Fitting a helical minibinder to a sheet and its loops

How does a small helical protein hold on to a surface that mixes grease with charge? The strands of this site display a tryptophan, a valine and a leucine among arginines, and the neighbouring loops add charges of both signs. A binder has to cover the nonpolar groups while leaving the charged ones either a partner or access to water.

Our target is a DUF6504 domain-containing protein from Actinocorallia, possibly a single domain of it: MSPLSEPVTVWTGPDGLPRRFVWRDRLFVVRRVLEHWIVSRDWWREQHPESAEPVERRFWRVEASPDRESGVYELRHTPETDEWTLSRVWR

We start from this 67-residue minibinder: PTPEDRALARRLYADLVAVFQRNRADKEKAIQLAFGVMDEYSRRNPALTDESANRVFISWLKLVKAN

Structure prediction before any mutation:
Amino acid sequence: MSPLSEPVTVWTGPDGLPRRFVWRDRLFVVRRVLEHWIVSRDWWREQHPESAEPVERRFWRVEASPDRESGVYELRHTPETDEWTLSRVWR
Amino acid sequence: PTPEDRALARRLYADLVAVFQRNRADKEKAIQLAFGVMDEYSRRNPALTDESANRVFISWLKLVKAN
Repeated sequence: MSPLSEPVTVWTGPDGLPRRFVWRDRLFVVRRVLEHWIVSRDWWREQHPESAEPVERRFWRVEASPDRESGVYELRHTPETDEWTLSRVWR
Repeated sequence: PTPEDRALARRLYADLVAVFQRNRADKEKAIQLAFGVMDEYSRRNPALTDESANRVFISWLKLVKAN
């Protein structure tokens, strides 16, 4: 397990699920979504919208390959900016 | 890699270039179409390795982003 914060390019399917991503010049195909969760702040408590922290972050723990070296990856999506990052990698 | 794998990779690249050329105004559409082409190649051509297909796609994506 390695904590990271590296940008990635992610393509989702029609259902909004991540299907493919490119990280370090390699294309990964998502084989299954193991876990999905959302971390959000209370929008009714936002008195300071200039905060550096986004209101919502969505996380996806996925199994992805090429087949030889399949692994588990944690993708973070910030819907406000449509940015994706790779936050964790497991063996 | 086998001669069949190399020939398939070369043909895939040419097909992906054609997809981009026909869709220069909408790169996101070109990429979605490219995924469809890659899926078809993988289904129809077991001799094409994942490694070769991956290398072809990454090379093609660099071309798309450069133009």

All structures here are predicted, and every verdict on binding is computed from them rather than measured.

In the starting model, the binder's second helix presents Glu28, Ile31 and Phe35 to target Trp11, and Phe35 and Asp39 to target Arg20. Its third helix lies across target Val22, Asp25, Arg26 and Leu27. Each variant is built on the best design so far, which I call the reference.

We begin by changing binder Phe57, which rests against target Leu27, to Leu. This variant's affinity probably sinks below the reference. No reliable bound arrangement emerges, perhaps because leucine fills less space than the ring. We keep Phe57.

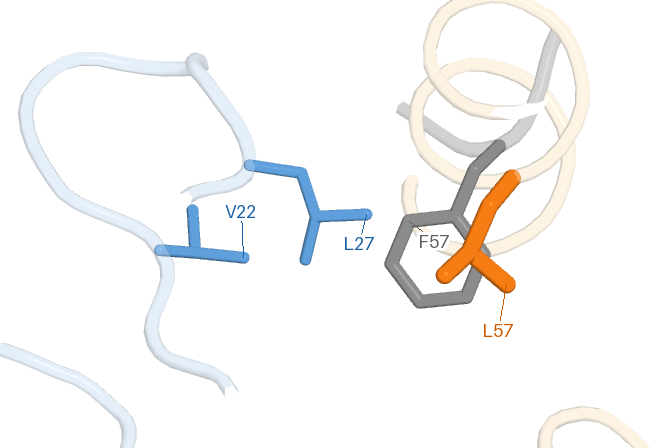
Binder Phe57 to Leu, with the old side chain gray, the new one orange, and target Val22 and Leu27 blue. Each close-up shows one of several predicted models, with close polar atoms joined by dashes; the text counts only contacts that most of the models share.

Now the same residue over target Leu27 becomes valine. Introduced into the reference, Phe57 to Val produces a predicted loss in binding. The binder's placement is again uncertain, and I infer that smaller aliphatic groups are poor substitutes for this ring.

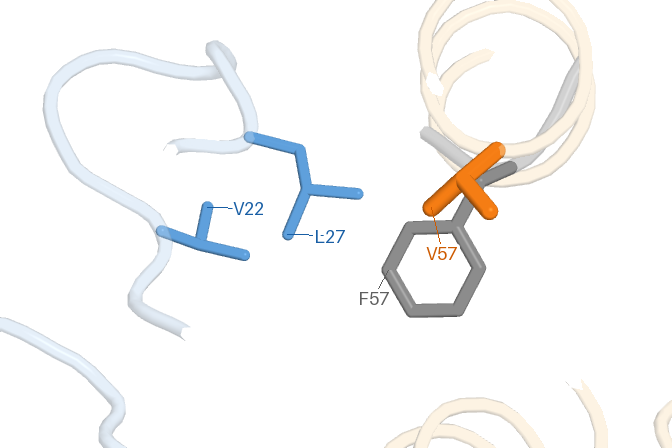
Binder Phe57 to Val, beside target Val22 and Leu27.

Next the binder is altered by Asp39 to Glu, at its salt bridge with target Arg20. Its modelled grip is thereby tightened. The bridge persists, while binder Asn54 stops packing against target Leu27. Glutamate's extra methylene may let the charges meet more comfortably. Glu39 joins the reference.

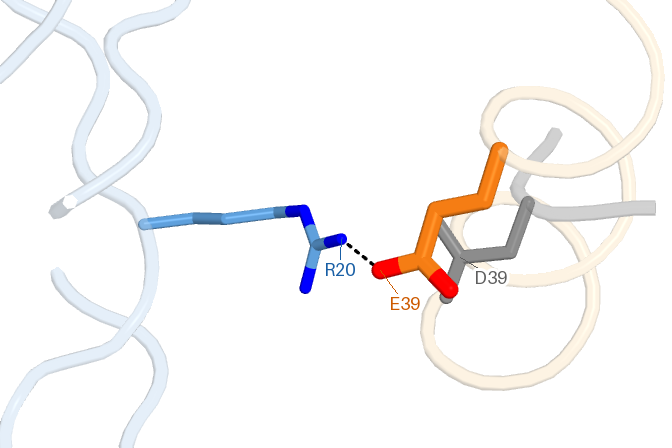
Binder Asp39 to Glu, with target Arg20.

Return to the ring over target Leu27. Introducing Phe57 to Trp will, by prediction, lower binding sharply. There is no dependable complex to inspect, but the indole may be too bulky. With smaller residues also losing, this looks like a space sized for phenylalanine.

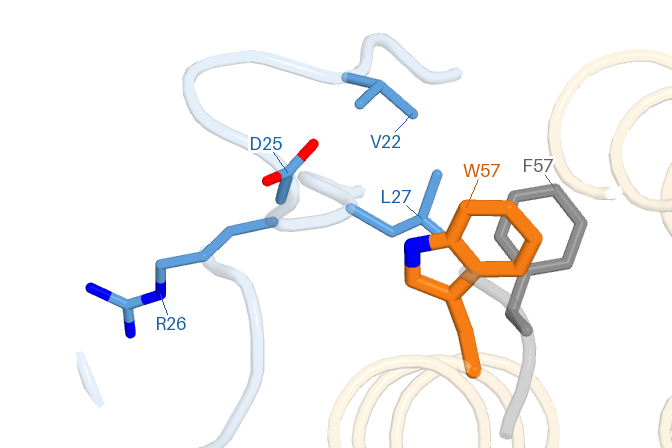
Binder Phe57 to Trp, among target Val22, Asp25, Arg26 and Leu27.

Consider Ile31 to Leu, Phe35 to Met and Glu39 to Pro together. Ile31 touches target Trp11, Phe35 spans target Trp11, Arg20 and Leu27, and Glu39 pairs with that arginine. The verdict is a greatly diminished predicted affinity, with no well-defined docking. Proline removes a charge and tends to break helices, though we cannot single it out.

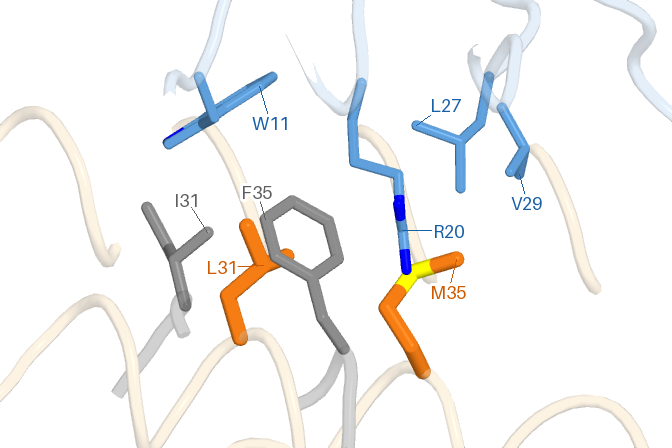
Binder Phe35 to Met and Ile31 to Leu, with target Trp11, Arg20, Leu27 and Val29.

Another variant combines Glu28 to Leu, Phe35 to Trp and Asp50 to Ala. Glu28 hydrogen-bonds to target Trp11, which Phe35 also covers, and Asp50 grazes target Pro66 and Asp67. Affinity probably falls far below the reference. The binder finds no convincing seat; a lost hydrogen bond or an oversized ring could contribute.

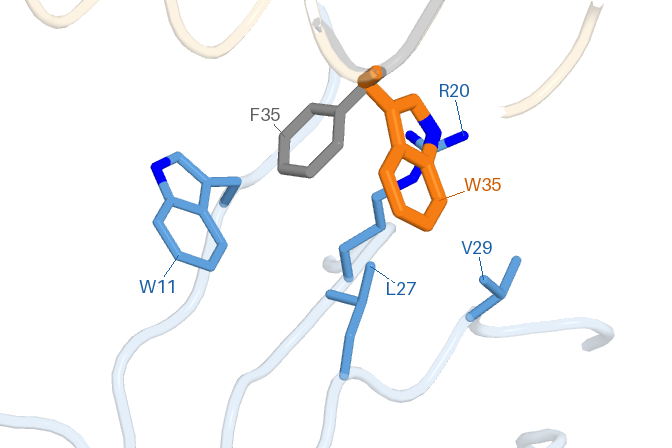
Binder Phe35 to Trp, laid onto the earlier design's pose, with target Trp11, Arg20, Leu27 and Val29.

Binder Gln32 only brushes target Trp11 and Thr12. Placed in the reference, Gln32 to Phe produces a computed gain in binding. The new ring packs against Trp11, plausibly burying more of the indole than the polar amide does. We carry Phe32 forward alongside Glu39.

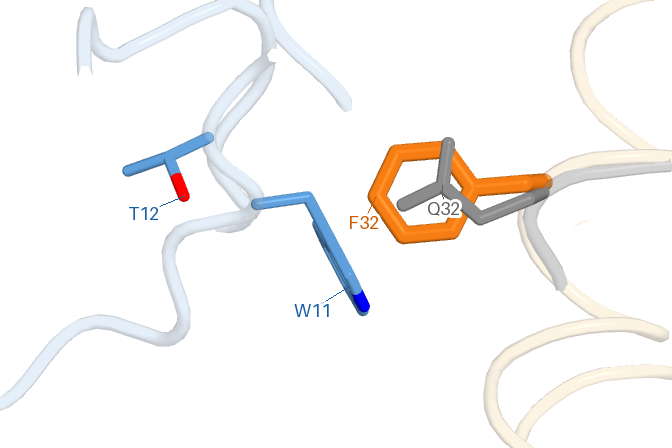
Binder Gln32 to Phe, with target Trp11 and Thr12.

Now the binder is altered by Ile31 to Glu, at another contact with target Trp11. Its predicted grip stays about as it was. Glutamate still leans on the indole and adds a hydrogen bond to it, and binder Phe57 reaches Trp11 too. That bond may just repay the cost of partly burying a charge. The reference keeps Ile31.

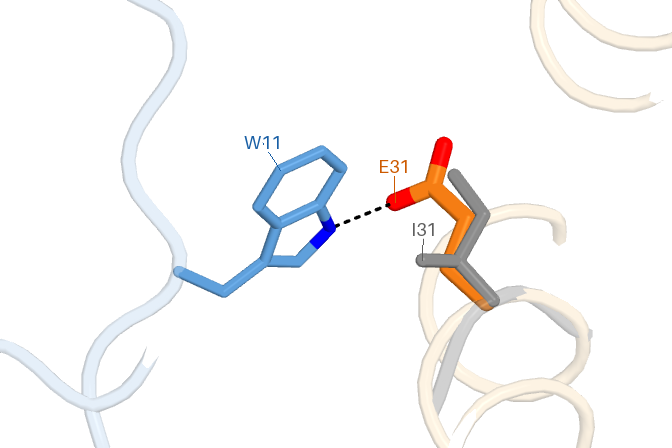
Binder Ile31 to Glu, with target Trp11.

On the third helix, binder Ile58 sits against target Val22 and Asp25. Introducing Ile58 to Leu is expected to lower binding greatly. Yet leucine touches the same residues, and binder Phe57 gains contact with target Trp11. The contacts do not explain this loss, although the position of the side chain's branch may matter.

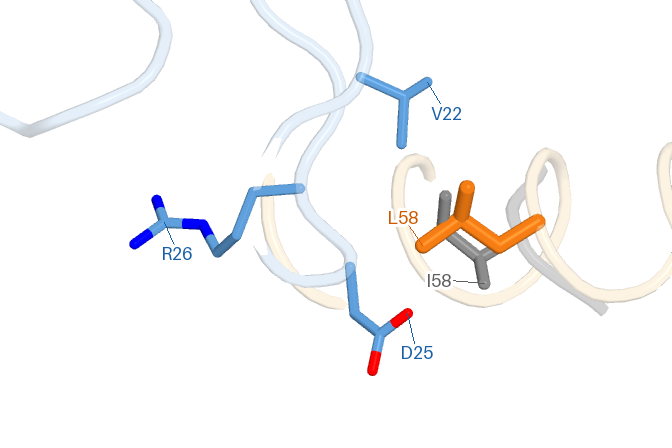
Binder Ile58 to Leu, with target Val22, Asp25 and Arg26.

Take Ser42 to Arg, Asp50 to Glu and Asn54 to Gln. Ser42 has no consistent partner, Asp50 skims target Pro66, and Asn54 hydrogen-bonds to the target backbone at Asp25 and Leu27 while touching Arg26. The verdict is diminished predicted affinity. Arg42 finds no lasting partner, and Glu50 only skims the loop. Gln54 keeps just the bond to Leu27, and binder Ile58 picks up Arg26. The longer amide may fit the backbone less well, but its effect is not isolated.

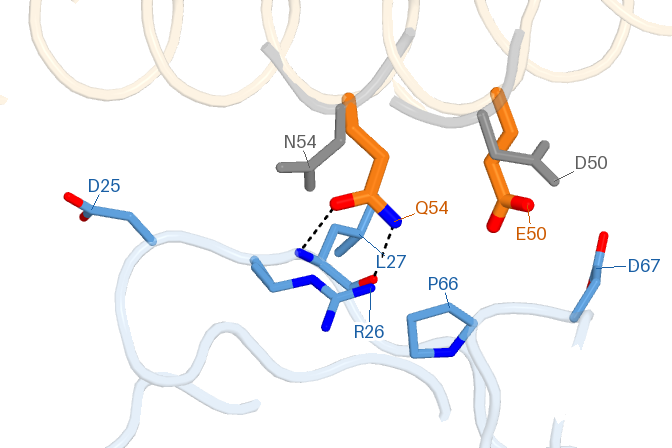
Binder Asn54 to Gln and Asp50 to Glu, with target Asp25, Arg26, Leu27, Pro66 and Asp67.

Next come Asp50 to Glu, Ile58 to Phe and Leu61 to Ile. The old residues respectively graze target Pro66, cover target Val22 and Asp25, and lean on target Trp11. This variant's affinity probably sinks far below the reference, and its placement is unresolved. Crowding at position 58 would fit the sensitivity seen with leucine, though the other changes may share the blame.

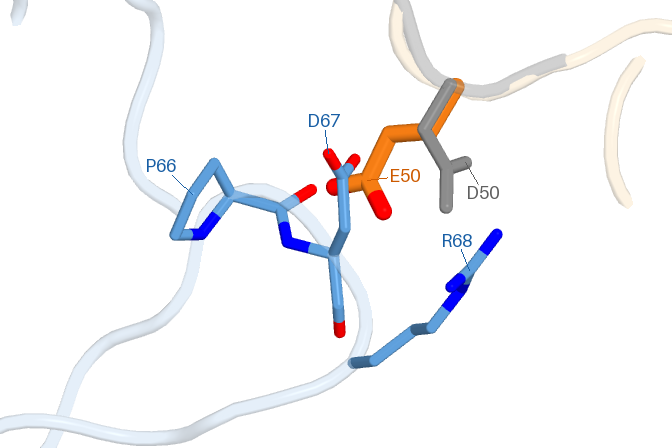
Binder Asp50 to Glu, laid onto the earlier design's pose, with target Pro66, Asp67 and Arg68.

Binder Lys62 makes only glancing contact with target Asp25 at this stage. Introduced into the reference, Lys62 to Pro produces a large predicted loss in binding. Proline makes no persistent target contact, although binder Phe57 gains one with target Trp11. Lacking a backbone amide hydrogen, proline probably disturbs the third helix.

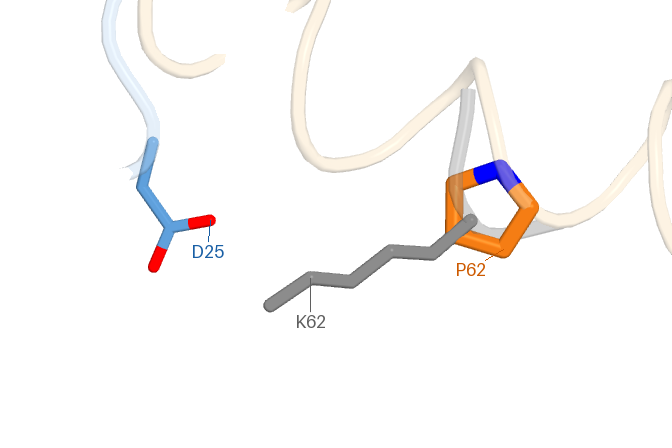
Binder Lys62 to Pro, with target Asp25.

The binder is next altered by Glu39 to Gln, at the bridge to target Arg20. Its modelled grip is greatly loosened, and no trustworthy complex results. Glutamine has nearly the same shape as glutamate, so the negative charge appears to be what counts.

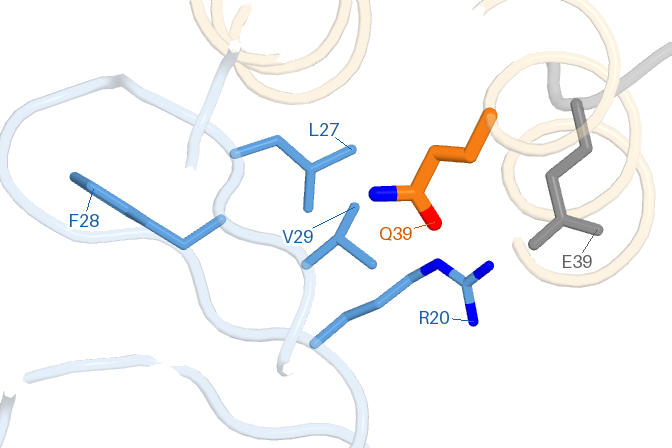
Binder Glu39 to Gln, laid onto the earlier design's pose, with target Arg20, Leu27, Phe28 and Val29.

Stay with that partner of target Arg20. Introducing Glu39 to Lys will, by prediction, lower binding steeply. The binder has no clear position, and repulsion between lysine and arginine presumably compounds the missing bridge. Glu39 stays.

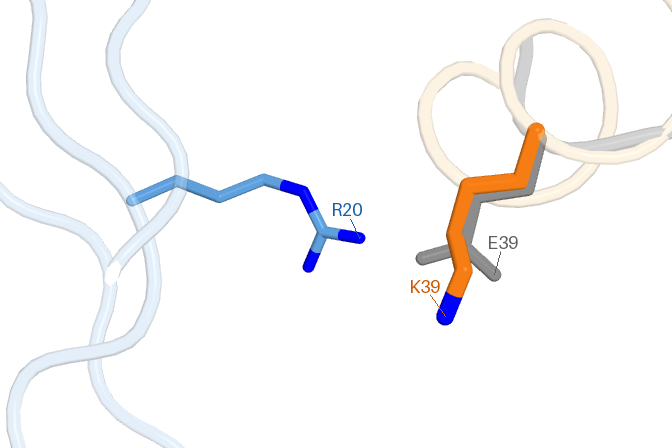
Binder Glu39 to Lys, laid onto the earlier design's pose, with target Arg20.

Now take Asp50 to Pro, Ala53 to Val and Leu61 to Tyr. Asp50 brushes target Pro66, Ala53 has no regular partner, and Leu61 lies against target Trp11. The verdict is improved predicted affinity. Pro50 packs against target Asp67, Val53 stays unengaged, and Tyr61 keeps the contact with Trp11. Binder Glu51 now meets target Arg68 and the like-charged Asp67, while binder Asn54 gives up its backbone bond to target Asp25 and its packing on Arg26. A closer fit to the loop or another ring on the indole could be responsible. All three changes enter the reference.

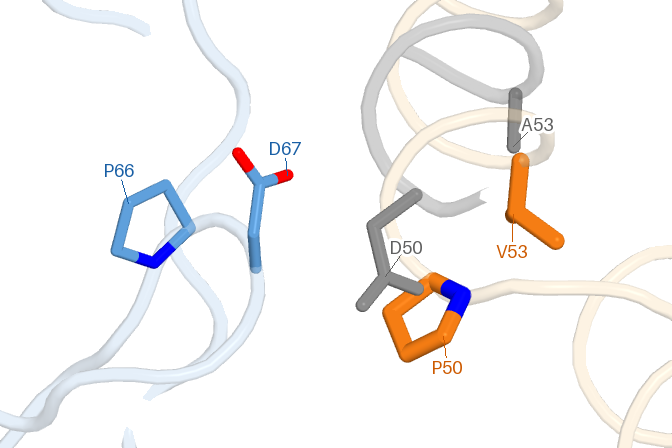
Binder Asp50 to Pro and Ala53 to Val, with target Pro66 and Asp67.

Consider Met38 to Trp, Glu39 to Met and Glu51 to Asn. Met38 scarcely reaches target Leu27, Glu39 pairs with target Arg20, and Glu51 bridges to target Arg68 while pressed against Asp67. Affinity probably drops far below the reference, with no credible docking. Removing both salt-bridging acids is a likely cause, though the added bulk may matter too.

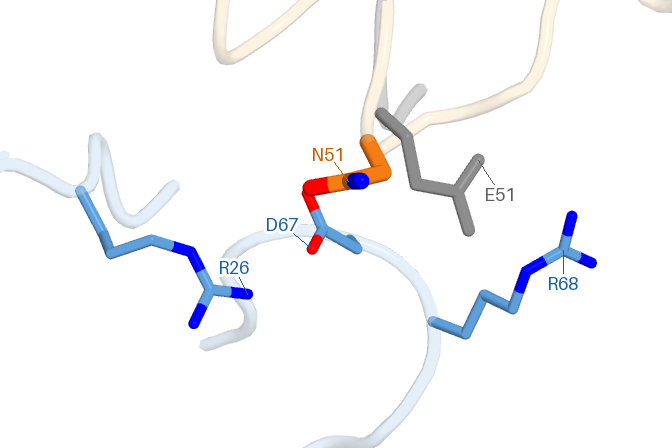
Binder Glu51 to Asn, laid onto the earlier design's pose, with target Arg26, Asp67 and Arg68.

Binder Phe35 lies across target Trp11, Arg20 and Leu27. Placed in the reference, Phe35 to Ala produces a large computed loss in binding. The bound arrangement becomes uncertain, presumably because a methyl group leaves a hollow where the ring links those residues.

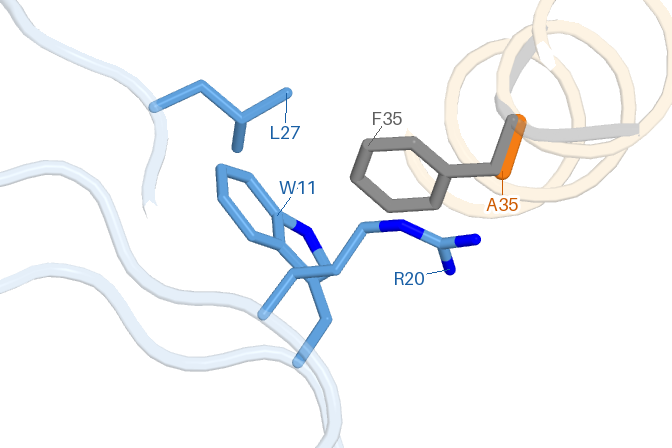
Binder Phe35 to Ala, laid onto the earlier design's pose, with target Trp11, Arg20 and Leu27.

The best design overall carries Gln32 to Phe, Asp39 to Glu, Asp50 to Pro, Ala53 to Val and Leu61 to Tyr. It is predicted to bind far better than the start, through a confidently modelled interface.

Here is its sequence: PTPEDRALARRLYADLVAVFQRNRADKEKAIFLAFGVMEEYSRRNPALTPESVNRVFISWYKLVKAN

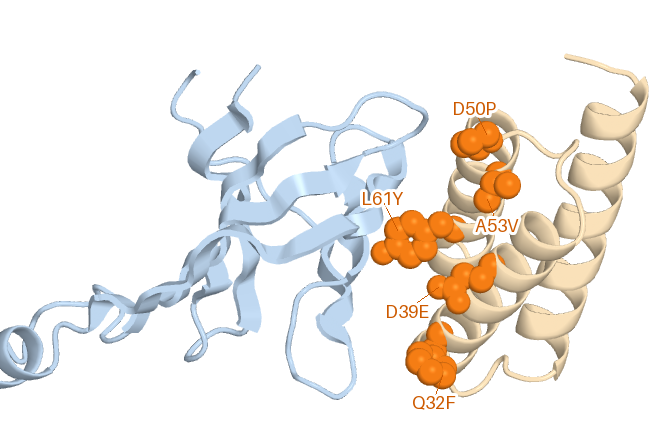
The whole final complex, with the target pale blue, the binder pale orange, and side chains that differ from the start as orange spheres.

So what does this target want? Around target Trp11, the predictions favor a largely nonpolar cover from binder Ile31, Phe35 and Tyr61, edged by a hydrogen bond from Glu28. Position 31 tolerates glutamate. Phenylalanine is favored at 32, although its packing is not among the final model's main contacts. Opposite target Arg20, they favor an acid at binder position 39, with glutamate ahead of aspartate.

Along the third helix, they favor Phe57 over target Leu27 and Ile58 over target Val22, with Asn54 bonding to the target backbone. Binder Glu51 and Lys62 pair with target Arg68 and Asp25, respectively. Pro50, Val53 and Tyr61 are supported only as a group.

The predictions argue against cutting back the ring at 35, resizing the one at 57, swapping Ile58 even for its isomer, neutralizing or reversing the charge at 39, and putting proline at 62.